# Shaping a minibinder for lumazine synthase

The target is 6,7-dimethyl-8-ribityllumazine synthase, an enzyme of riboflavin biosynthesis, from a Patescibacteria bacterium. The site is a largely helical surface where hydrophobic side chains lie among charged ones.

Target sequence: MVRIYQGKAKGYGVKVGLVVARFNEPITYTLLAEAQKALLKQGVEDEDIIIAFVPGALEIPQAILKMMRHHELDTVIALGAVIKGETAHFEHVAREACRGITIITTTLETPIINGILTTYDSDQAITRAVDDKKGEEFALAALEMVDLYKEM

Starting binder, 69 residues in three helices: MRKKTFREYLEELVDEIEPAFRRALARGASDAEIFAAFRRVVDRVYERQLRENPGEEPPPLLLYLHRRR

Here is the predicted structure of the unmutated complex.
């Protein structure tokens, strides 16, 4: 018989880490405010949220590992924004940051939500952060994954 | 007249960011002008929190966002 698992976005008792890139801070801080608001609304306690700010997206994977080594966390949410410049540098930054997060998620059993936005301009980044409420979406996804892992 | 919680100030920050960004985009704002618009929203919510809670330490996240220049 098929077994079906699906988590719910429940925040009670959940300990959350947030690793936030400062580069493109109007975008990433908007994501952070939305995520934190959503976590609190779902029942996560203020004292169960840990936030680390890093210079840019490339520093996110190492900060996740450091945070998890020193804190008991049920999930970590990465928040970043990589916006196209005049060169291909932004594509390399986005690729390496996301690769680093993927490696962590295949190595650890703690859900890590990749909330690094990669866009071609600031208008797209603002649309994702503000209109699409991606910070809220990332927070709800994190709680869903925590609940899913508990059920499995 | 009850005291707002930290979550309620976060809600105000989120709610005020959207129209500020939309106004900036409608003007064709540069990235620097978008940054300035965001900073004005942060400063406004921070100052409101100070006025409404005289003598109290501001929430750590609001203080951090306000001081980050």
């Amino acid at each position: 018989m098929v077994r079906i698992y699906q988590g719910k976005a429940k925040g009670y008792g959940v300990k959350v880490g947030l690793v936030v890139a400062r580069f493109n801070e109007p975008i990433t801080y908007t994501l952070l405010a939305e995520a934190q608001k959503a976590l609190l609304k779902q029942g996560v306690e203020d004292e169960d949220i840990i936030i680390a700010f890093v210079p840019g997206a490339l520093e996110i994977p190492q900060a996740i590992l450091k945070m998890m080594r020193h804190h008991e966390l049920d999930t970590v949410i990465a928040l970043g924004a990589v916006i196209k410049g005049e060169t291909a540098h932004f594509e390399h930054v986005a690729r390496e940051a996301c690769r680093g997060i993927t490696i962590i998620t295949t190595t650890l059993e703690t859900p890590i939500i990749n909330g690094i936005l990669t866009t071609y301009d600031s208008d797209q980044a603002i649309t994702r952060a503000v209109d699409d409420k991606k910070g809220e979406e990332f927070a709800l996804a994190a709680l869903e994954m925590v609940d899913l892992y508990k059920e499995m | 007249m009850r005291k707002k919680t930290f979550r309620e100030y976060l809600e105000e920050l989120v709610d005020e960011i959207e129209p500020a960004f939309r106004r900036a985009l409608a003007r064709g704002a540069s990235d620097a002008e978008i940054f300035a618009a965001f900073r004005r929203v942060v400063d406004r919510v921070y100052e409101r929190q100070l006025r409404e809670n005289p003598g109290e330490e501001p929430p750590p996240l609001l203080l951090y966002l306000h001081r980050r220049r």

All structures and binding outcomes here come from computational prediction, not from measurement. Each mutant is made from the best design so far, and its changes are carried forward only if it ranks higher.

## 1. Glu11Asp and Arg22Lys

Do Glu11Asp and Arg22Lys leave the binder's affinity intact? No, predicted affinity drops. In binder helix 1, Glu11 lies against target Lys37, and Arg22 forms a salt bridge with target Asp131. The mutant has no reliable placement on the target. Both changes keep the charge but shorten the side chain, so reach may matter.

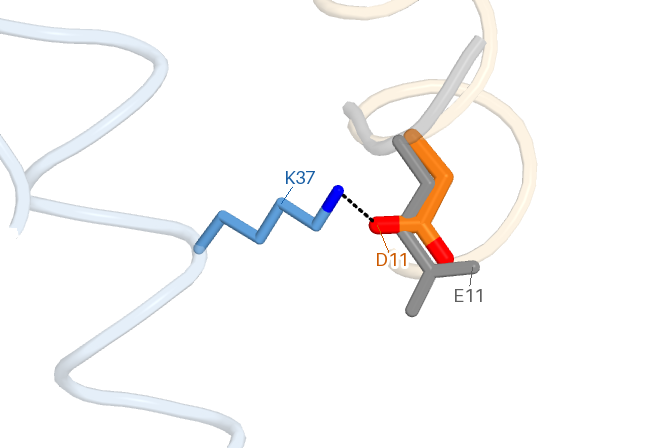
Glu11Asp beside target Lys37, with the old side chain gray, the new one orange and target residues blue. Here and below, any dashes link polar atoms that lie close in one sampled model; some don't hold up in repeat predictions, and the text doesn't count them.

## 2. Phe21Leu and Arg22Asp

How does the Phe21Leu, Arg22Asp mutant rank against the best design so far? Below it in predicted binding, with no settled pose. Binder Phe21 rests on target Pro26, Ile126 and Val130, a hydrophobic patch that leucine probably fills less well. Aspartate at binder position 22 could also repel target Asp131, which arginine attracts.

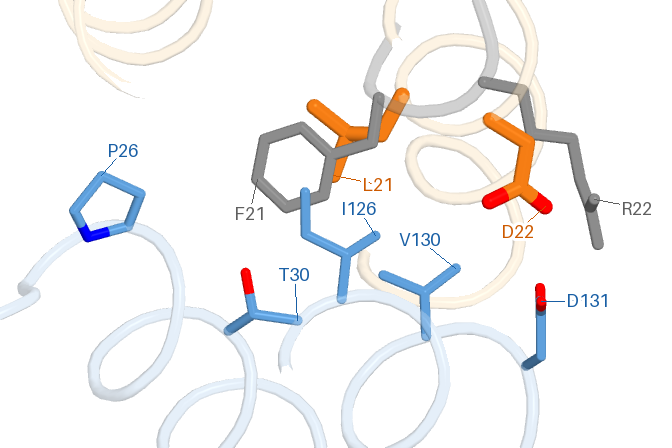
Phe21Leu and Arg22Asp overlaid on the earlier pose, near target Pro26, Ile126, Val130 and Asp131.

## 3. Leu25Lys and Phe35Tyr

Are Leu25Lys and Phe35Tyr harmful or helpful? Neither, by prediction, so they are not kept. Binder Leu25 touches target Asp123 and Ile126. Lysine gives up Ile126 but hydrogen-bonds to target Thr127 and forms a salt bridge with Asp131. In helix 2, Tyr35 keeps phenylalanine's contacts with target Glu25 and Pro26 and adds a hydrogen bond to Glu25. Among other shifts, binder Asp15 gains a salt bridge to target Lys37 while binder Arg39 loses one to Glu25, so gains and losses may cancel.

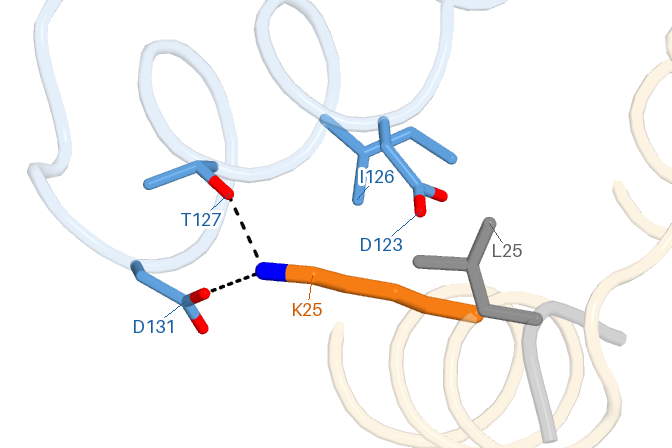
Leu25Lys with target Asp123, Ile126, Thr127 and Asp131.

## 4. Glu11Arg and Arg68Ile

With Glu11Arg and Arg68Ile, does the binder hold on as well as before? No, it is predicted to hold less well, and its position is uncertain. Arginine at binder position 11 would bring a positive charge beside target Lys37. Binder Arg68, in a loop, leans on target Arg22 and Tyr29 and makes a salt bridge with target Glu25, which isoleucine cannot do.

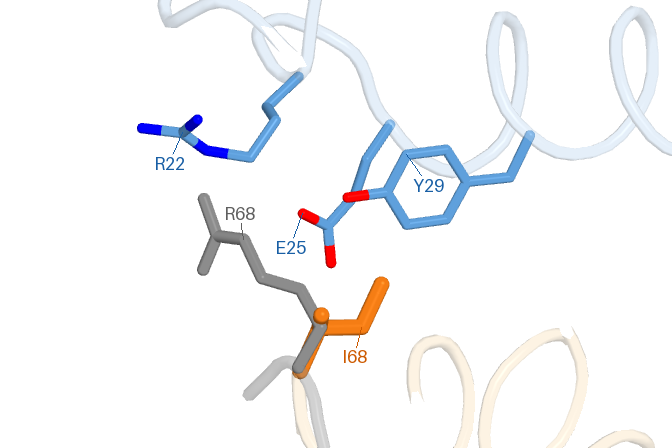
Arg68Ile overlaid on the earlier pose, near target Arg22, Glu25 and Tyr29.

## 5. Arg22Gln and Ile34Leu

Are Arg22Gln and Ile34Leu good or bad news for binding? Bad news in the prediction, which finds no convincing complex. Neutral glutamine cannot keep binder Arg22's salt bridge to target Asp131. In helix 2, leucine branches differently from Ile34 and may sit less snugly on target Ile126. Either change could be responsible.

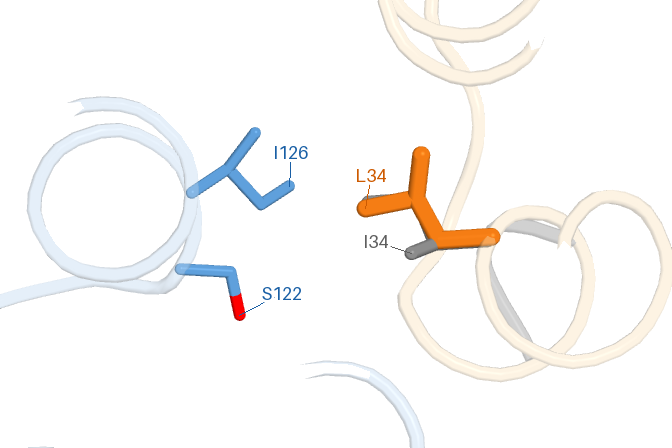
Ile34Leu beside target Ser122 and Ile126.

## 6. Arg7Asp and Tyr64Phe

Do Arg7Asp and Tyr64Phe weaken or strengthen the association? They weaken the modelled association and leave its geometry unclear. Binder Arg7 lies against target Leu40, which a short aspartate may not reach. In helix 3, Tyr64 meets target Phe53. Phenylalanine keeps the ring, so that contact offers no obvious explanation.

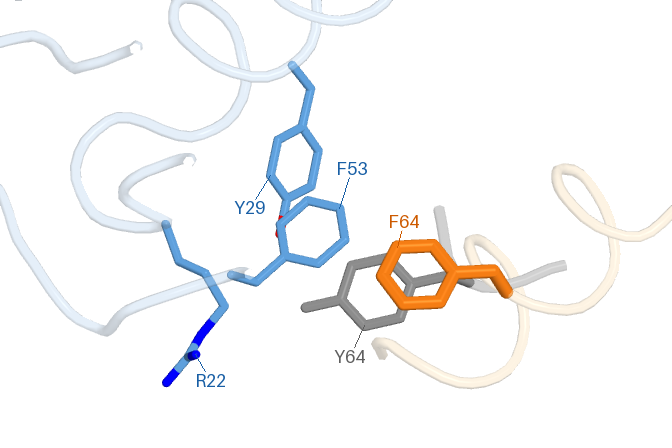
Tyr64Phe overlaid on the earlier pose, near target Arg22, Tyr29 and Phe53.

## 7. Phe6Gln and Leu25Met

Does affinity stay intact with Phe6Gln and Leu25Met? No, computed affinity falls, and no dependable pose emerges. Glutamine removes the ring that binder Phe6 sets against target Gln36 and Leu40. Methionine offers target Asp123 and Ile126 a more flexible partner than leucine. The contacts do not reveal which change matters.

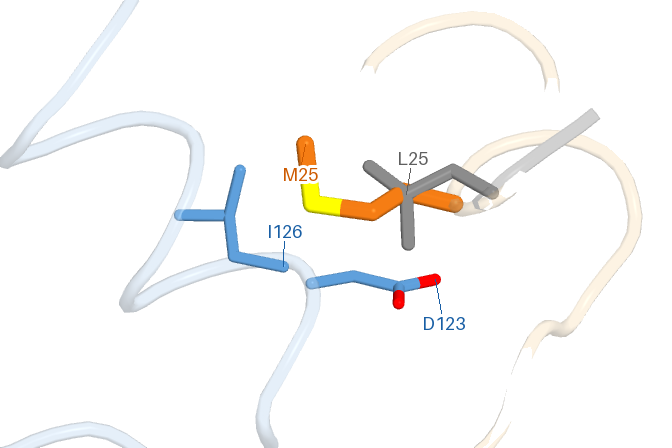
Leu25Met overlaid on the earlier pose, beside target Asp123 and Ile126.

## 8. Leu25Phe and Ile34Glu

Where does the Leu25Phe, Ile34Glu mutant rank? Below the best design so far in predicted binding, without a clear placement. Binder Leu25 and Ile34 both touch target Ile126. A bulky ring may crowd that spot, and glutamate would probably pay a price for shedding water beside a hydrophobic residue.

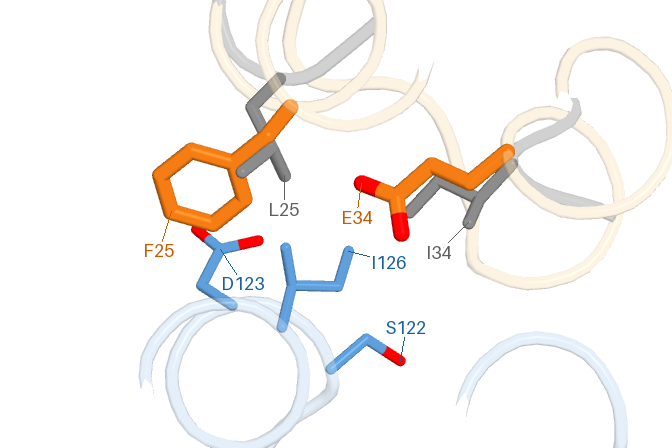
Leu25Phe and Ile34Glu overlaid on the earlier pose, near target Ser122, Asp123 and Ile126.

## 9. Leu10His and Leu61His

Do Leu10His and Leu61His help or harm? They apparently harm predicted binding, and the pose becomes doubtful. Binder Leu10 sits on target Ala33 and Gln36, while Leu61 in helix 3 meets target Leu32. Flat, polar histidine rings probably suit these largely nonpolar contacts less well.

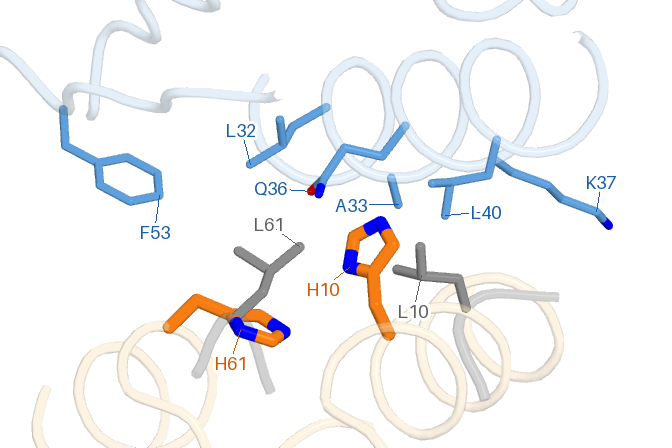
Leu10His and Leu61His with target residues including Leu32, Ala33 and Gln36.

## 10. Tyr64Trp and Arg68Ile

Does the Tyr64Trp, Arg68Ile mutant grip the target as well as before? No, its predicted grip is weaker and its placement unresolved. Tryptophan may be too large where binder Tyr64 meets target Phe53. Isoleucine again removes the charge that pairs binder Arg68 with target Glu25.

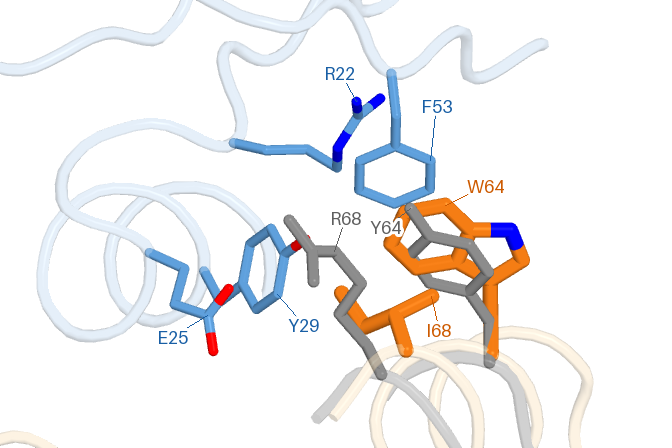
Tyr64Trp and Arg68Ile with target Arg22, Glu25, Tyr29 and Phe53.

## 11. Phe21Gln and Phe38Asn

Is the news good or bad for Phe21Gln with Phe38Asn? Bad for predicted binding, with no trustworthy pose. Binder Phe21 covers target Pro26, Ile126 and Val130, and Phe38 reaches from helix 2 to target Pro26 and Tyr29. Replacing both rings with smaller amides probably strips away hydrophobic packing around that proline.

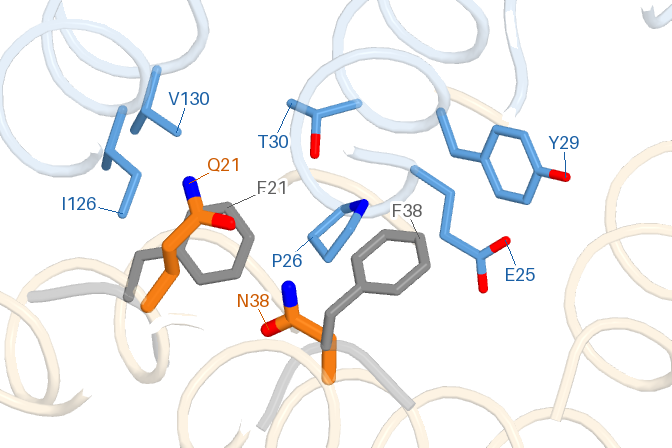
Phe21Gln and Phe38Asn overlaid on the earlier pose, near target Pro26, Tyr29, Ile126 and Val130.

## 12. Phe38Trp and Arg68Trp

Is the association stronger or weaker with Phe38Trp and Arg68Trp? Weaker, as modelled, and the binder finds no definite position. Binder Phe38 and Arg68 both touch target Tyr29, where two tryptophans may not fit. Tryptophan also cannot reproduce arginine's salt bridge to target Glu25.

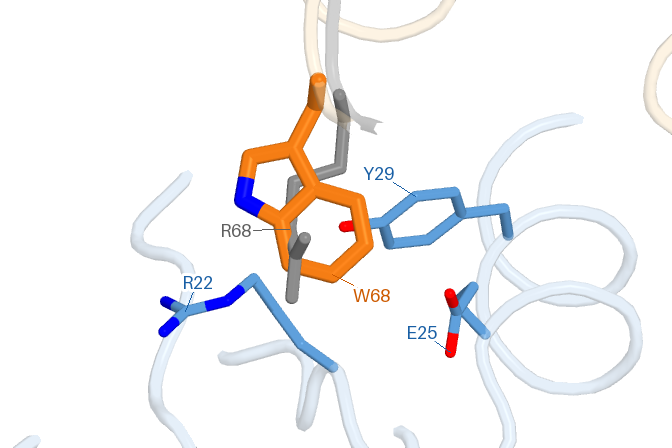
Arg68Trp beside target Arg22, Glu25 and Tyr29.

## 13. Phe6Ser and Arg68Trp

Do Phe6Ser and Arg68Trp preserve affinity? No, expected affinity drops, and the new contacts cannot be read reliably. Serine may be too small to replace binder Phe6 against target Gln36 and Leu40, and position 68 again loses its charge near target Glu25. Every mutant lacking Arg68 has fared worse, though always with a second change.

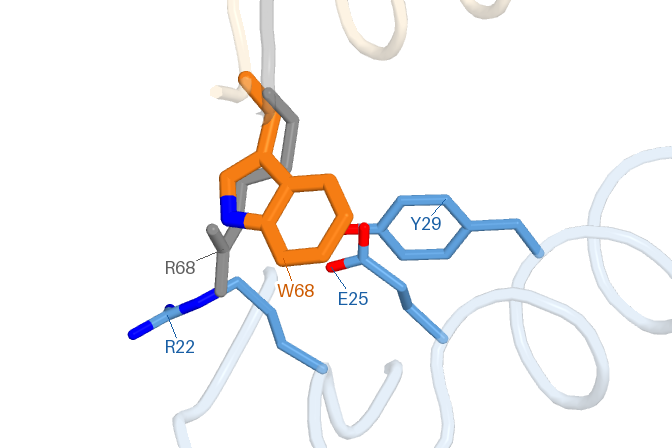
Arg68Trp overlaid on the earlier pose, near target Arg22, Glu25 and Tyr29.

## 14. Arg7Glu and Glu8Asp

How does the Arg7Glu, Glu8Asp mutant compare with the best design so far? It ranks lower in predicted binding, with an uncertain pose. Binder Glu8 has no lasting target contact, so suspicion falls on Arg7, which touches target Leu40. Both acidic replacements there accompany a decline, although aspartate at position 8 could also destabilize the binder's helix.

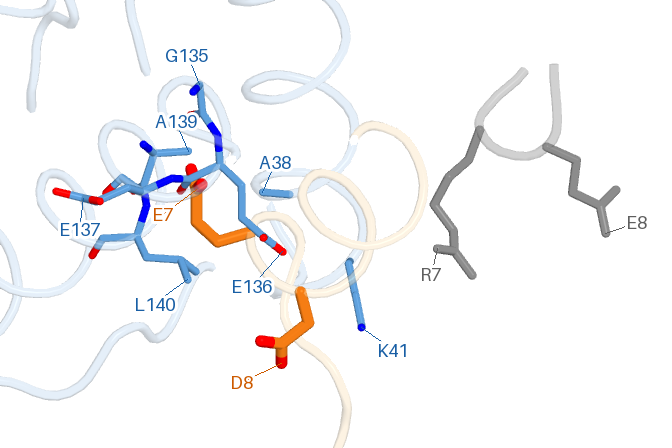
Arg7Glu and Glu8Asp overlaid on the earlier pose, with target residues including Lys41, Glu136 and Glu137.

## 15. Leu25Lys and Phe35His

Are Leu25Lys and Phe35His harmful or helpful? Very helpful, by prediction, and this becomes the best design so far. Binder Lys25 keeps leucine's contacts with target Asp123 and Ile126, while its charged tip adds a hydrogen bond to Thr127 and a salt bridge to Asp131. Binder Glu18 also no longer sits close to the like charge of Asp131.

Binder His35 rests on target Glu25 and Pro26, as phenylalanine does. This mutant differs from mutant 3 only at position 35, so alongside Lys25, histidine is favored over tyrosine. Its smaller ring may fit better and spare the salt bridge between binder Arg39 and target Glu25.

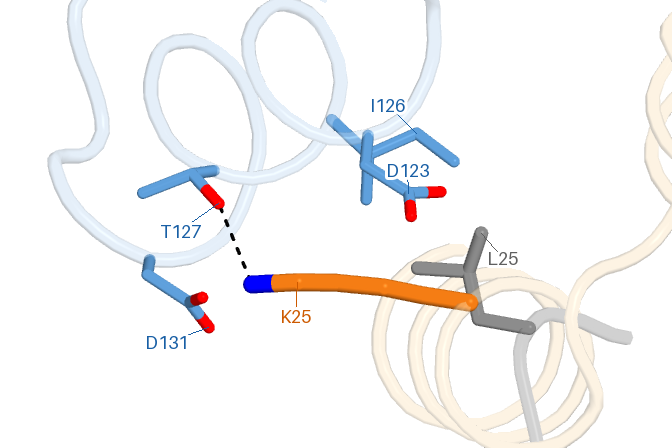
Leu25Lys among target Asp123, Ile126, Thr127 and Asp131.

## 16. His35Tyr and Phe38Tyr

With His35Tyr and Phe38Tyr, does this design still hold on as well? No, it is predicted to hold far less well, with no credible pose, so His35 and Phe38 stay. Tyrosine at binder position 35, by target Glu25 and Pro26, restores the less favored combination of mutant 3. A hydroxyl at position 38 may further disturb packing on target Pro26 and Tyr29.

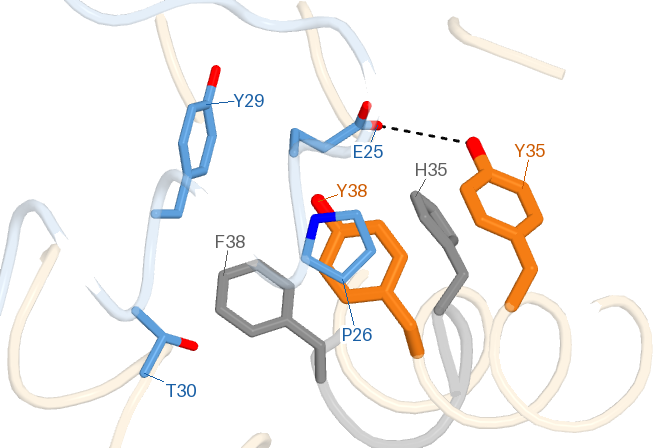
His35Tyr and Phe38Tyr with target Glu25, Pro26, Tyr29 and Thr30.

## 17. Phe6Gln and Glu18Tyr

Are Phe6Gln and Glu18Tyr good or bad news for binding? Good news in the prediction, and both are kept. Binder Glu18 touches target Val130 and forms a salt bridge with Lys133, but lies near the like charge of target Glu34. Tyrosine gives up the bridge, hydrogen-bonds to Glu34 and lies against all three. Binder Gln6 keeps phenylalanine's contacts with target Leu40 and Asp46 but loses Gln36. Tyr18 seems the likelier source of the gain, though no mutant isolates it.

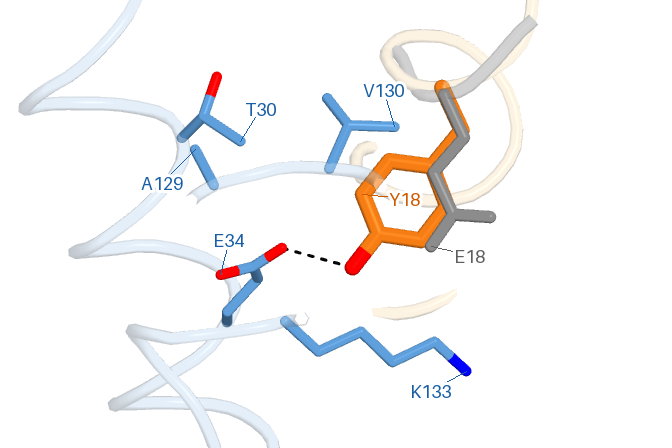
Glu18Tyr with target residues including Glu34, Val130 and Lys133.

## What does this target want from a binder?

The best design overall is mutant 17, which carries Phe6Gln, Glu18Tyr, Leu25Lys and Phe35His. It ranks far above the start, with a confidently predicted interface.

Final sequence: MRKKTQREYLEELVDEIYPAFRRAKARGASDAEIHAAFRRVVDRVYERQLRENPGEEPPPLLLYLHRRR

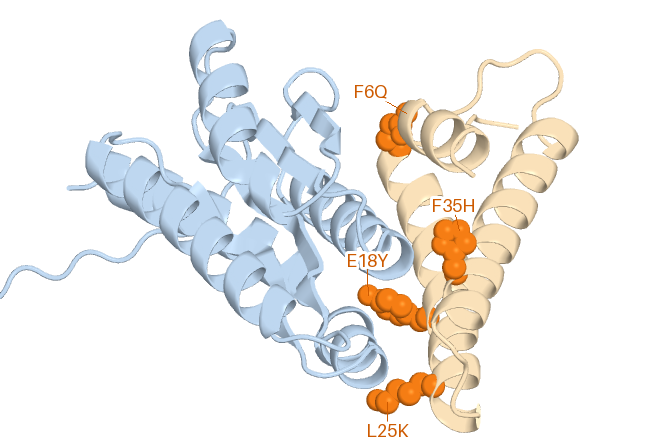
The final complex, with the target pale blue, the binder pale orange and side chains that differ from the start as orange spheres.

The predictions favor a hydrophobic center, with binder Phe21, Ile34 and Phe38 covering target Pro26, Tyr29, Ile126 and Val130. Binder Leu10, Leu61 and Tyr64 extend the packing to target Ala33, Leu32 and Phe53.

Around that center, they favor side chains that combine packing with polar character: Lys25 reaching target Thr127 and Asp131, Tyr18 bonding to target Glu34, and histidine rather than tyrosine at binder position 35. Binder Arg22 supplies another positive partner for Asp131, Arg7, Glu11 and Arg68 are retained, and glutamine is tolerated at position 6 in the final design.

They disfavor polar or bulkier replacements in the hydrophobic contacts and acidic residues at binder positions 7 and 22. Because the changes come in pairs, most of these single-position preferences remain inferences.